Reshaping a nanobody interface on a Desulfatiglans acetyltransferase

A tryptophan, its broad indole ring presented on a β-strand, stood out in the binding site on the target, a ribosomal-protein-alanine acetyltransferase from Desulfatiglans. The binder was a 122-residue nanobody. Every structure here, and every gain, loss or neutral effect, came from computation rather than measurement.

Target sequence: MIAYVEVTAANFERYCSEICRLEETAFRTPWSEAAYRQELDNPVSRLWVLLEGGSFAGYACFWIFAQELHIMKIALLAPMRGRGLASKLMERIVAEGGAAGARSAWLEVRPSNAAALRLYARQGFEEVGRRRSYYSDSGEDAVLMSRSILQYSASGEL

Starting nanobody: QVQLVESGGGLVQAGGSLRLSCAASGRTDGILYMGWFRQAPGKERDIVAAITGRLGSPYYADSVKGRFTISRDNAKNTVYLQMNSLKPEDTAVYYCNAVSYNYLRGRRWDSWGQGTQVTVSS

Computed backbone of the complex, before any changes:
């Protein structure tokens, strides 16, 4: 059973160790615990934990502001990859953004991260730009990707 | 790393208009959005309006919707706040804000202008 848990200041201590451990294994430049605490104080930021059968499976950080959804971080534990969970998490995040009024979604990704690029392409994202030499650890450009988010009225009109 | 220069404040009669400007310089490529906050005496600093750097999507606090318009000149890295139908309760120091984000480090930082006084007399 898959569950999505919103992380707040009240429950962060419950998930902090798992988030930080996954950060250290999943990313070449992991976010610090302090960076996550800053996100908890940011009113536009959402931090979610994904649970599989009640166990920590991954997390995501995203912003919803001014009709835009920005996906800042997404990660799954290695055993949880290749099972469609990242696609489901992305779909749920995009739906949350749309429900909150977002018309577009944005993210940045390393060009060397082929798995993430494939995931984002399947989720309807397209490359719209690059930031030169953005990743200081590798010298890679950041690939800027976006997609539109369709909005439906309460009457079912497009 | 981002410097913000505000202008356009002043004294105006109720029902009048003012236009605030905020020019950004320095490391502007990391800015996700710019906007205006205001702080009345004895009150917290509250968001007024903001505009995103990607699509120029505006946001307005409920108290100013329909009266204030935020816009951006990307060529000049300048954001404008057109304030119409001003009321005495709009009296405050108005601060320009730029929100920058470093995705690699998960680091948000805010840059602030020095503030410009807007005073609306009845």
């Amino acid at each position: 059973m898959i569950a999505y848990v919103e992380v707040t200041a009240a429950n962060f201590e419950r998930y902090c160790s798992e988030i930080c451990r996954l950060e250290e294994t999943a990313f070449r430049t992991p976010w610090s615990e302090a960076a996550y605490r800053q996100e908890l104080d940011n009113p536009v930021s959402r931090l979610w934990v994904l649970l599989e059968g009640g166990s920590f499976a991954g997390y995501a950080c995203f912003w919803i502001f001014a009709q835009e959804l920005h996906i800042m971080k997404i990660a799954l534990l290695a055993p949880m990859r290749g099972r469609g969970l990242a696609s489901k998490l992305m779909e749920r995040i995009v739906a949350e953004g749309g429900a909150a009024g977002a018309r577009s979604a944005w993210l940045e990704v390393r060009p060397s991260n082929a798995a993430a690029l494939r995931l984002y392409a399947r989720q309807g994202f397209e490359e719209v730009g690059r930031r030169r030499s953005y990743y200081s650890d590798s010298g890679e450009d950041a690939v800027l990707m976006s997609r539109s988010i369709l909005q439906y009225s309460a009457s079912g009109e497009l | 790393q981002v410097q913000l220069v505000e202008s356009g404040g002043g004294l105006v009669q109720a029902g009048g208009s003012l236009r605030l400007s905020c020019a950004a310089s320095g490391r502007t490529d990391g800015i996700l959005y710019m906007g205006w906050f205001r702080q009345a005496p004895g009150k917290e600093r509250d968001i007024v309006a903001a505009i995103t750097g990607r699509l120029g999507s505006p946001y307005y606090a409920d108290s100013v919707k329909g009266r204030f318009t935020i816009s951006r000149d990307n060529a000049k890295n300048t954001v404008y706040l057109q304030m119409n139908s001003l009321k005495p309760e709009d009296t405050a120091v108005y601060y320009c804000n730029a929100v920058s984000y470093n995705y690699l480090r998960g680091r948000r930082w805010d840059s602030w202008g020095q503030g410009t006084q807007v005073t609306v007399s009845s």

Residues are numbered sequentially along each chain, without an antibody numbering scheme. That tryptophan, target Trp63, initially met Leu32 from the binder's CDR1 loop and Val99, Tyr101 and Arg108 from CDR3. CDR2 lay against target Phe65, Glu68 and Trp106. Each round was compared with the working design, the best sequence up to that point.

Round 1. The binder was modified through Y103I/G106V in CDR3, and its predicted affinity fell sharply. Binder Tyr103 had packed against target Met72 and Glu108 and hydrogen-bonded to His70, while its backbone bonded to target Trp31 and Tyr134. Binder Gly106 had only grazed the surface around target Trp31 and Ala35. Isoleucine lacks the ring and hydroxyl, and valine adds bulk, but no reliable pose emerged and the two effects could not be separated.

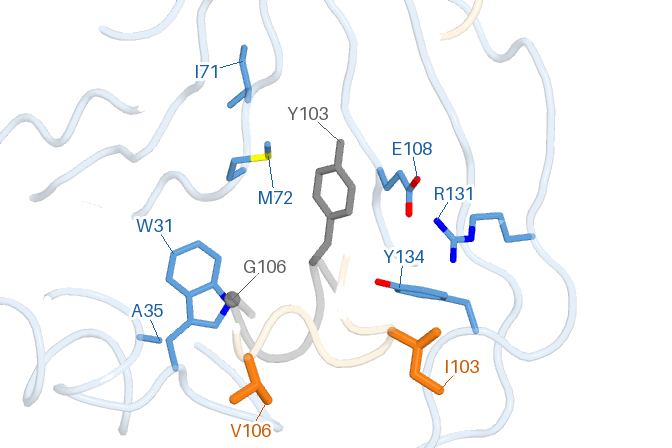
Y103I/G106V laid onto the earlier pose near target Trp31, Met72, Glu108 and Tyr134, with old side chains gray, new ones orange and target residues blue. Throughout, dashed lines are the polar contacts of just the one model drawn; the text counts only contacts that most of the models share.

Round 2. When N102D was introduced in CDR3, the computed verdict for binding was impairment. Asparagine and aspartate both merely brushed target Tyr134, so the contacts did not explain the loss.

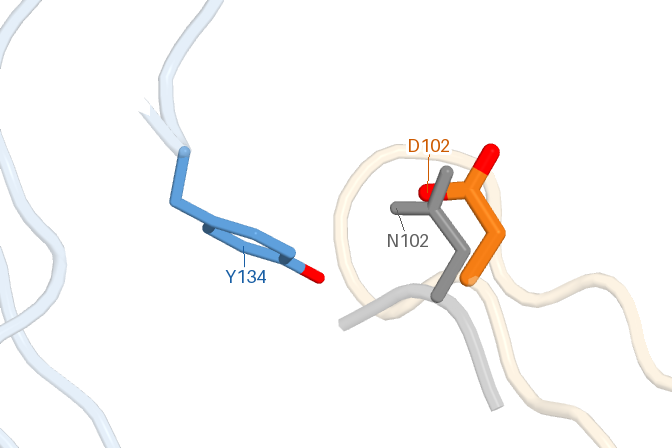
N102D beside target Tyr134.

Round 3. Once S57T was made in CDR2, the binder was predicted to grip the target far more loosely. The serine had rested against target Ala66, whereas the threonine variant could not be placed with confidence. Threonine branches close to the backbone, which may have fitted poorly against this target loop.

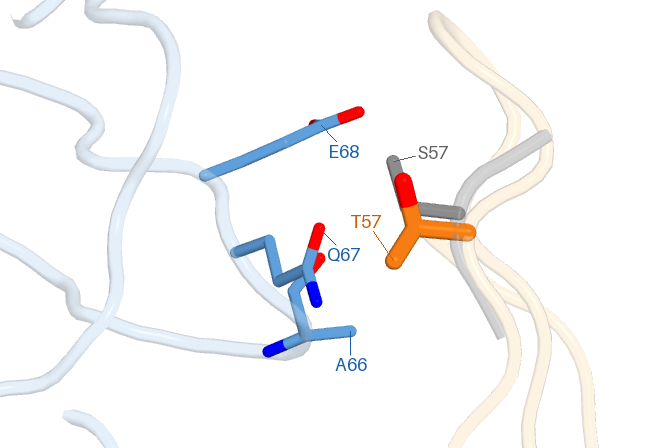
S57T with target Ala66, Gln67 and Glu68.

Round 4. With R107P/R108Y in CDR3, modelled binding went down. Binder Arg107 had scarcely reached target Gln38, but binder Arg108 had hydrogen-bonded to target Asn42, packed against Trp63 and made a backbone bond to Gln38. Proline restricts a loop, and tyrosine lacks arginine's flexible reach. Either could have mattered, and the variant's pose was too uncertain to tell.

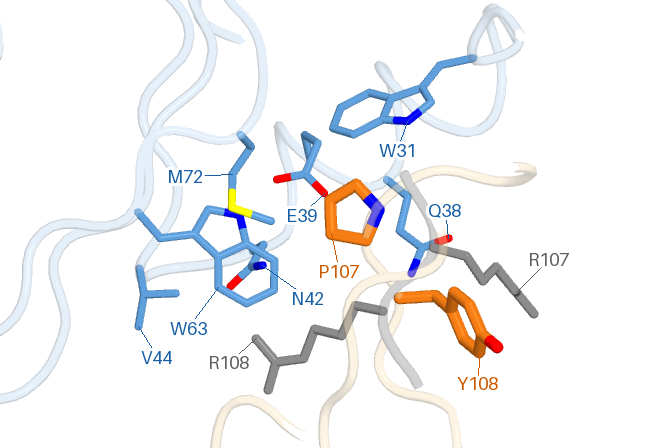
R107P/R108Y near target Gln38, Asn42 and Trp63.

Round 5. Introduced into CDR3, V99Y produced a large predicted loss in binding. The compact valine had sat against target Trp63, and the tyrosine variant gave no dependable pose. A ring probably needed more room than this spot offered.

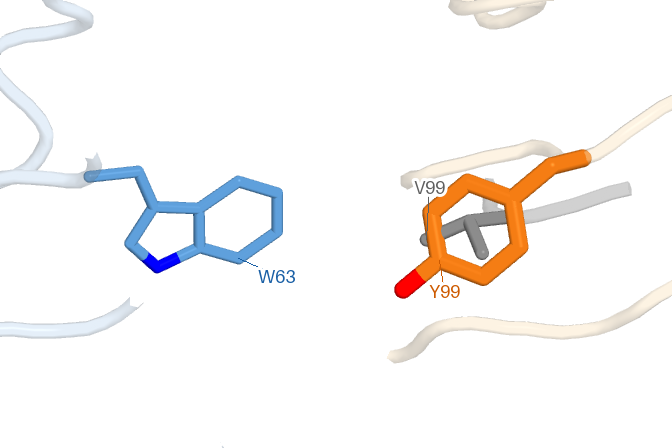
V99Y next to target Trp63.

Round 6. With Y103D/L104S in CDR3, the binder was expected to grip the target much worse, and its placement became uncertain. The pair removed the binder's Tyr103 ring from target Met72 and Glu108, and its Leu104 side chain from target Thr29 and Tyr135. Small polar residues would cover less surface, and aspartate could repel target Glu108. Both rounds that replaced Tyr103 had fared badly, though neither changed it alone.

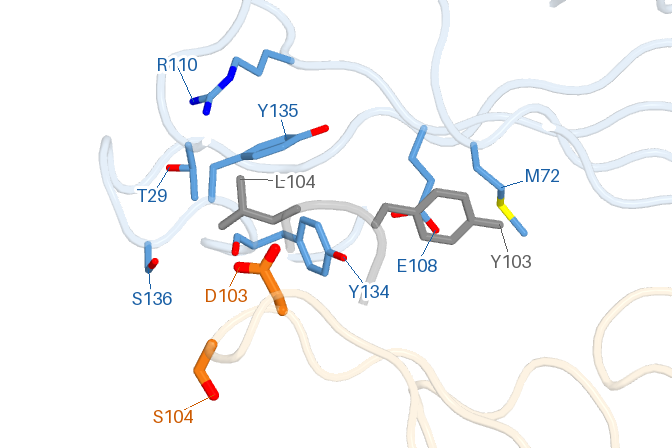
Y103D/L104S laid onto the earlier pose near target Thr29, Met72, Glu108 and Tyr135.

Round 7. The binder was altered through G106A alone, and its computed affinity dropped steeply, leaving no trustworthy pose. The glycine had made only glancing contact with target Trp31, Ala35, Gln38 and Glu39. That a single methyl group cost so much suggested a very close approach, or a CDR3 backbone shape that only glycine adopts easily.

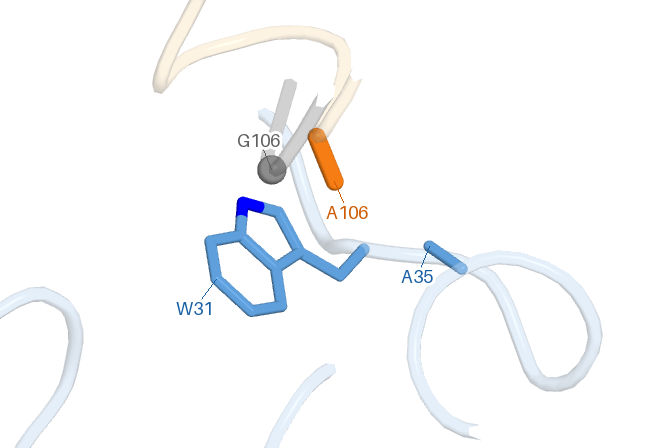
G106A near target Trp31 and Ala35.

Round 8. When S57N was introduced, the predicted verdict was a large improvement, and it entered the working design. Asparagine kept the packing against target Ala66 and added a hydrogen bond to target Glu68. Meanwhile, binder Arg54 stopped packing against Glu68 and binder Leu55 lost its backbone bond to it. The amide reaches farther than serine's hydroxyl without branching next to the backbone, which plausibly explained why asparagine suited a position that threonine did not.

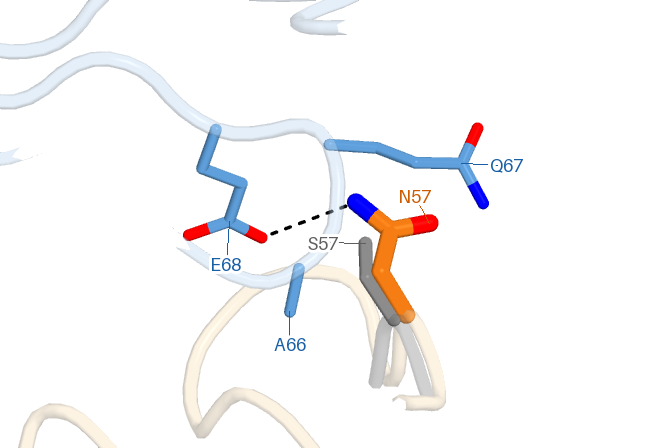
S57N with target Ala66, Gln67 and Glu68.

Round 9. Once Y101F was made in CDR3, the binder was modelled to grip more tightly, and the substitution was kept. The ring still packed against target Trp31, Trp63 and Met72, while the hydrogen bond to target Glu39 disappeared. In these largely nonpolar surroundings, that bond may not have repaid the cost of stripping water from the hydroxyl.

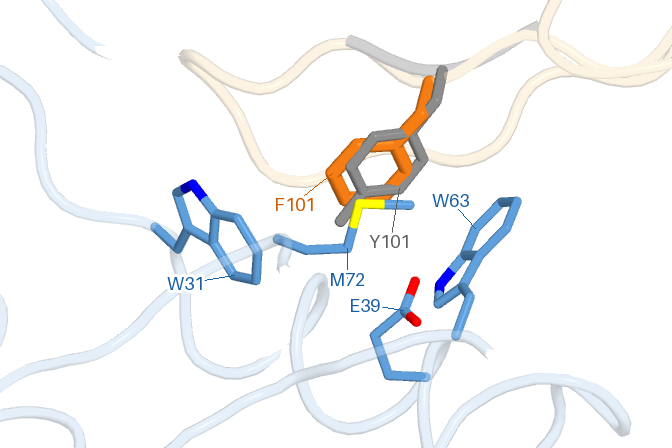
Y101F among target Trp31, Glu39, Trp63 and Met72.

Round 10. With L32S/Y33F in CDR1, predicted binding went far down, and no convincing pose remained. Binder Leu32 had packed against target Trp63, and binder Tyr33 against target Trp63 and Phe65. Serine gave up nonpolar bulk and phenylalanine gave up a hydroxyl, but the share of each was unresolved.

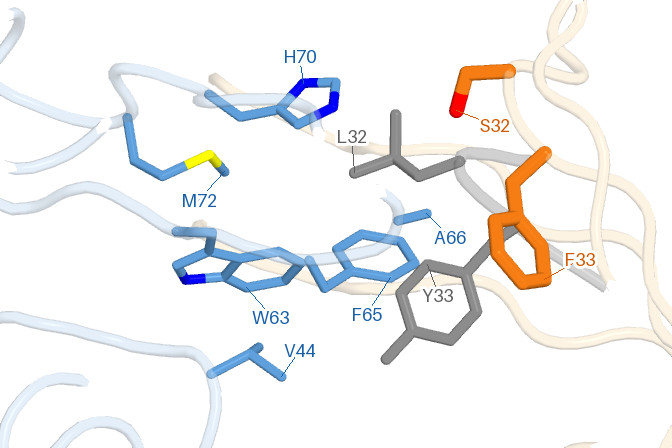
L32S/Y33F near target Trp63 and Phe65.

Round 11. Introduced into the working design, F101P produced a heavy computed loss. Proline kept contact with target Met72 but reached neither Trp31 nor Trp63. Binder Tyr103 also lost its backbone bond to Trp31 and its packing against Met72, and binder Asp29 lost a salt bridge to target Arg131. New packing between binder Thr52 and target Phe65 did not compensate. The ring at 101 apparently both filled space and helped position CDR3.

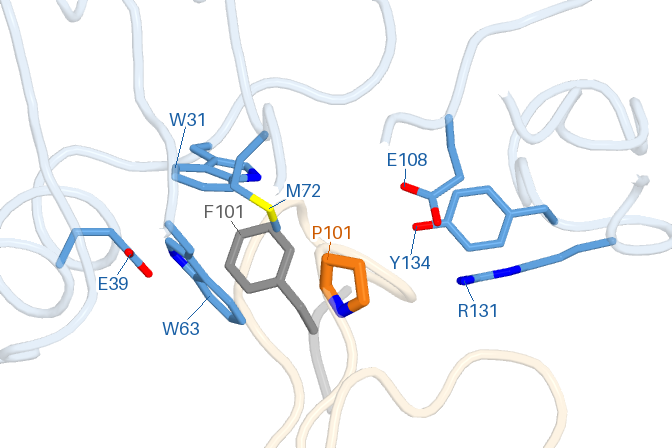
F101P near target Trp31, Trp63 and Met72.

Round 12. With G53S/N102D, the binder was predicted to grip the target better, and both substitutions were carried forward. Position 53 in CDR2 had no steady target contact before or after, and position 102 still only skimmed target Tyr134, so the contacts offered no explanation. N102D alone had been unfavorable in round 2, but in a different background, and the gain could not be assigned to either substitution.

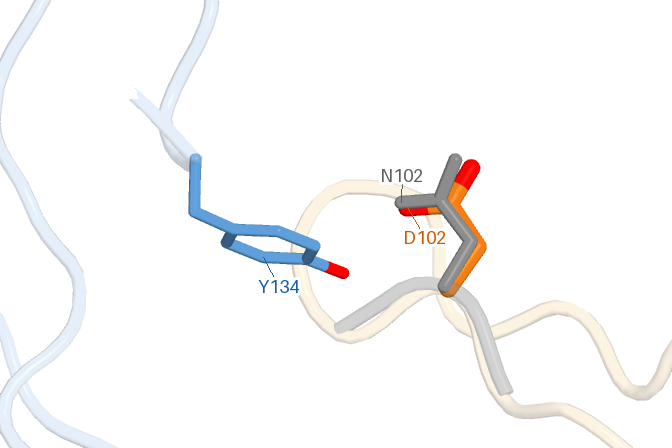
N102D, one of the paired substitutions, beside target Tyr134.

Round 13. The binder was modified through L104E, and its predicted affinity held about steady, so leucine stayed. Leucine had packed against target Thr29 and Tyr135, with a backbone bond to target Trp31. Glutamate kept only the Tyr135 contact among these, but packed against target Ser136 and hydrogen-bonded to its side chain and backbone. It also approached the like-charged target Asp137. The gains and costs seemed to cancel.

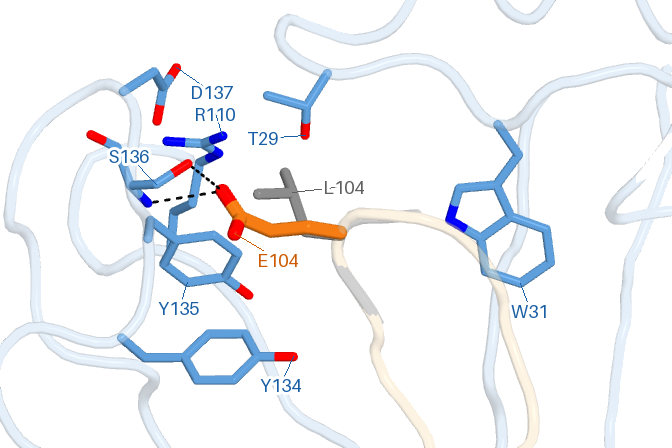
L104E near target Thr29, Tyr135, Ser136 and Asp137.

Round 14. When R54G was introduced in CDR2, the computed verdict was severe impairment. Arginine had laid its long chain against target Trp106 and Leu144 and formed a salt bridge with target Glu108, whereas glycine hardly reached Trp106. Losing both packing and charge pairing was the likely cause. New hydrogen bonds from binder Asp29 to target Arg131 and from binder Arg105 to target Ser136 did not offset it.

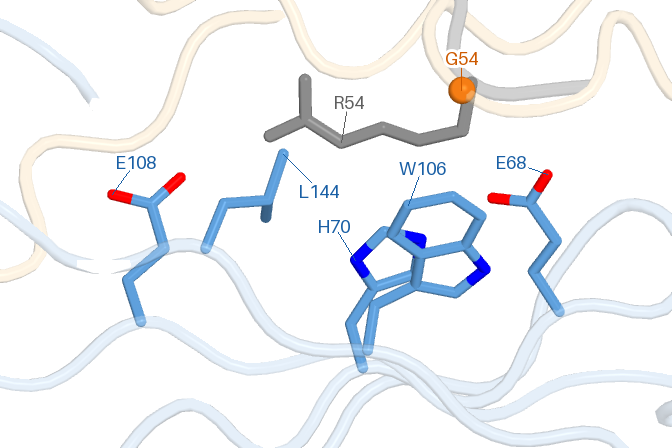
R54G near target Trp106, Glu108 and Leu144.

Round 15. Once L55G was made in CDR2, the modelled grip became much looser. Leucine had packed against target Trp106, while glycine only grazed target Glu68. Binder Asn57 also lost its contacts with target Ala66 and Glu68, although the two new bonds seen in round 14 appeared again. The leucine probably helped seat the surrounding loop.

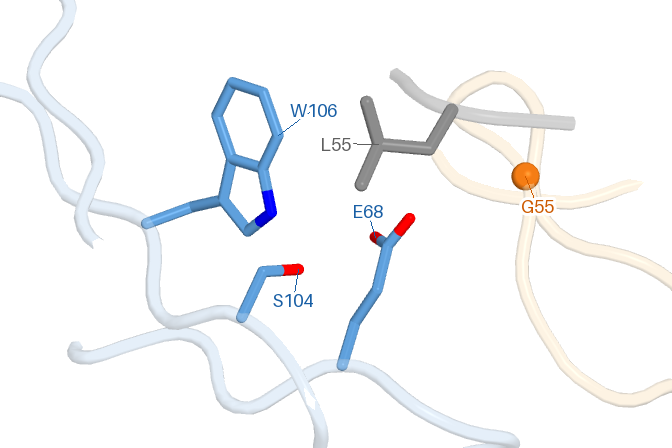
L55G near target Glu68, Ser104 and Trp106.

Round 16. With G106E, expected binding went down markedly. Unlike the lightly touching glycine, glutamate packed against target Trp31, bonded to it through the backbone and formed a salt bridge with target Lys73. Binder Tyr103 gained contacts with target Glu108 and Arg131 but lost its backbone bond to Trp31, and binder Phe101 left both Trp31 and Trp63. Making room for a side chain seemed to displace CDR3, consistent with the alanine and valine variants.

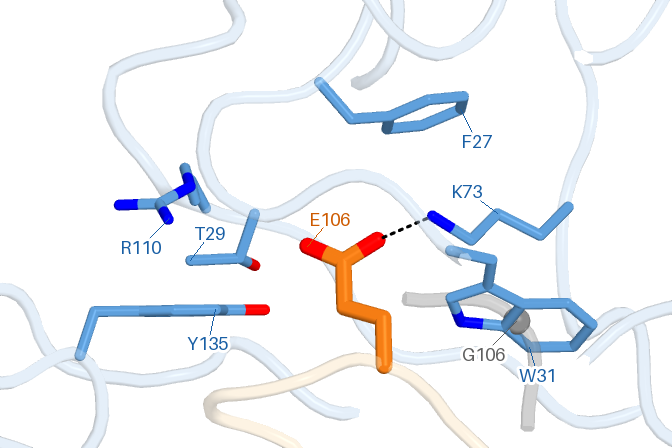
G106E near target Trp31 and Lys73, with the old binder laid onto the new pose.

Round 17. Introduced into the working design, V99F produced a large predicted loss. Phenylalanine still packed against target Trp63, but binder Arg108 lost its contacts with target Trp63 and Asn42, and binder Leu104 lost its backbone bond to target Trp31. Binder Arg54 also moved near the like-charged target Arg131. As with tyrosine, the ring probably crowded its neighbors.

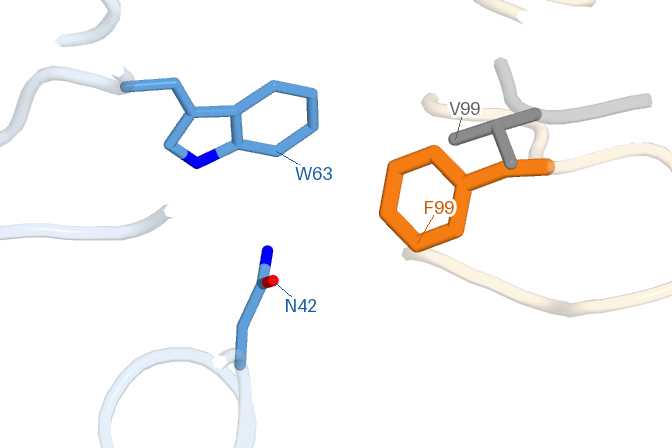
V99F near target Asn42 and Trp63.

The best design overall carried G53S/S57N/Y101F/N102D. It was predicted to bind far better than the starting nanobody, with a confidently modelled interface.

Final nanobody: QVQLVESGGGLVQAGGSLRLSCAASGRTDGILYMGWFRQAPGKERDIVAAITSRLGNPYYADSVKGRFTISRDNAKNTVYLQMNSLKPEDTAVYYCNAVSFDYLRGRRWDSWGQGTQVTVSS

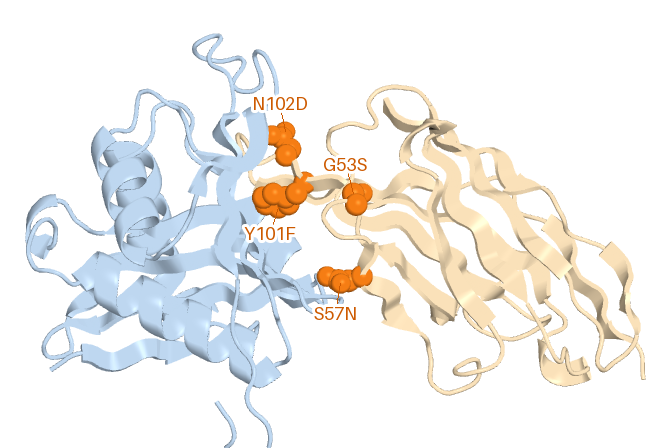
The final complex, with the target pale blue, the binder pale orange and side chains that differ from the start as orange spheres.

Around target Trp31, Trp63 and Met72, the predictions favored closely fitted nonpolar packing: a compact valine at binder position 99, phenylalanine at 101 and glycine at 106. Binder Leu32, Tyr33, Tyr103 and Arg108 also carried the interface and appeared worth retaining, although each was changed only as part of a pair. In CDR2, the models favored arginine at 54 to pair with target Glu108, leucine at 55 against target Trp106, and asparagine at 57 to bond with target Glu68. Binder position 104 accepted either leucine or glutamate, while Ser53 and Asp102 were favored only as a pair. The predictions argued against rings at binder position 99, proline at 101, threonine at 57, glycine at 54 or 55, and added side chains at 106, even one that brought a salt bridge.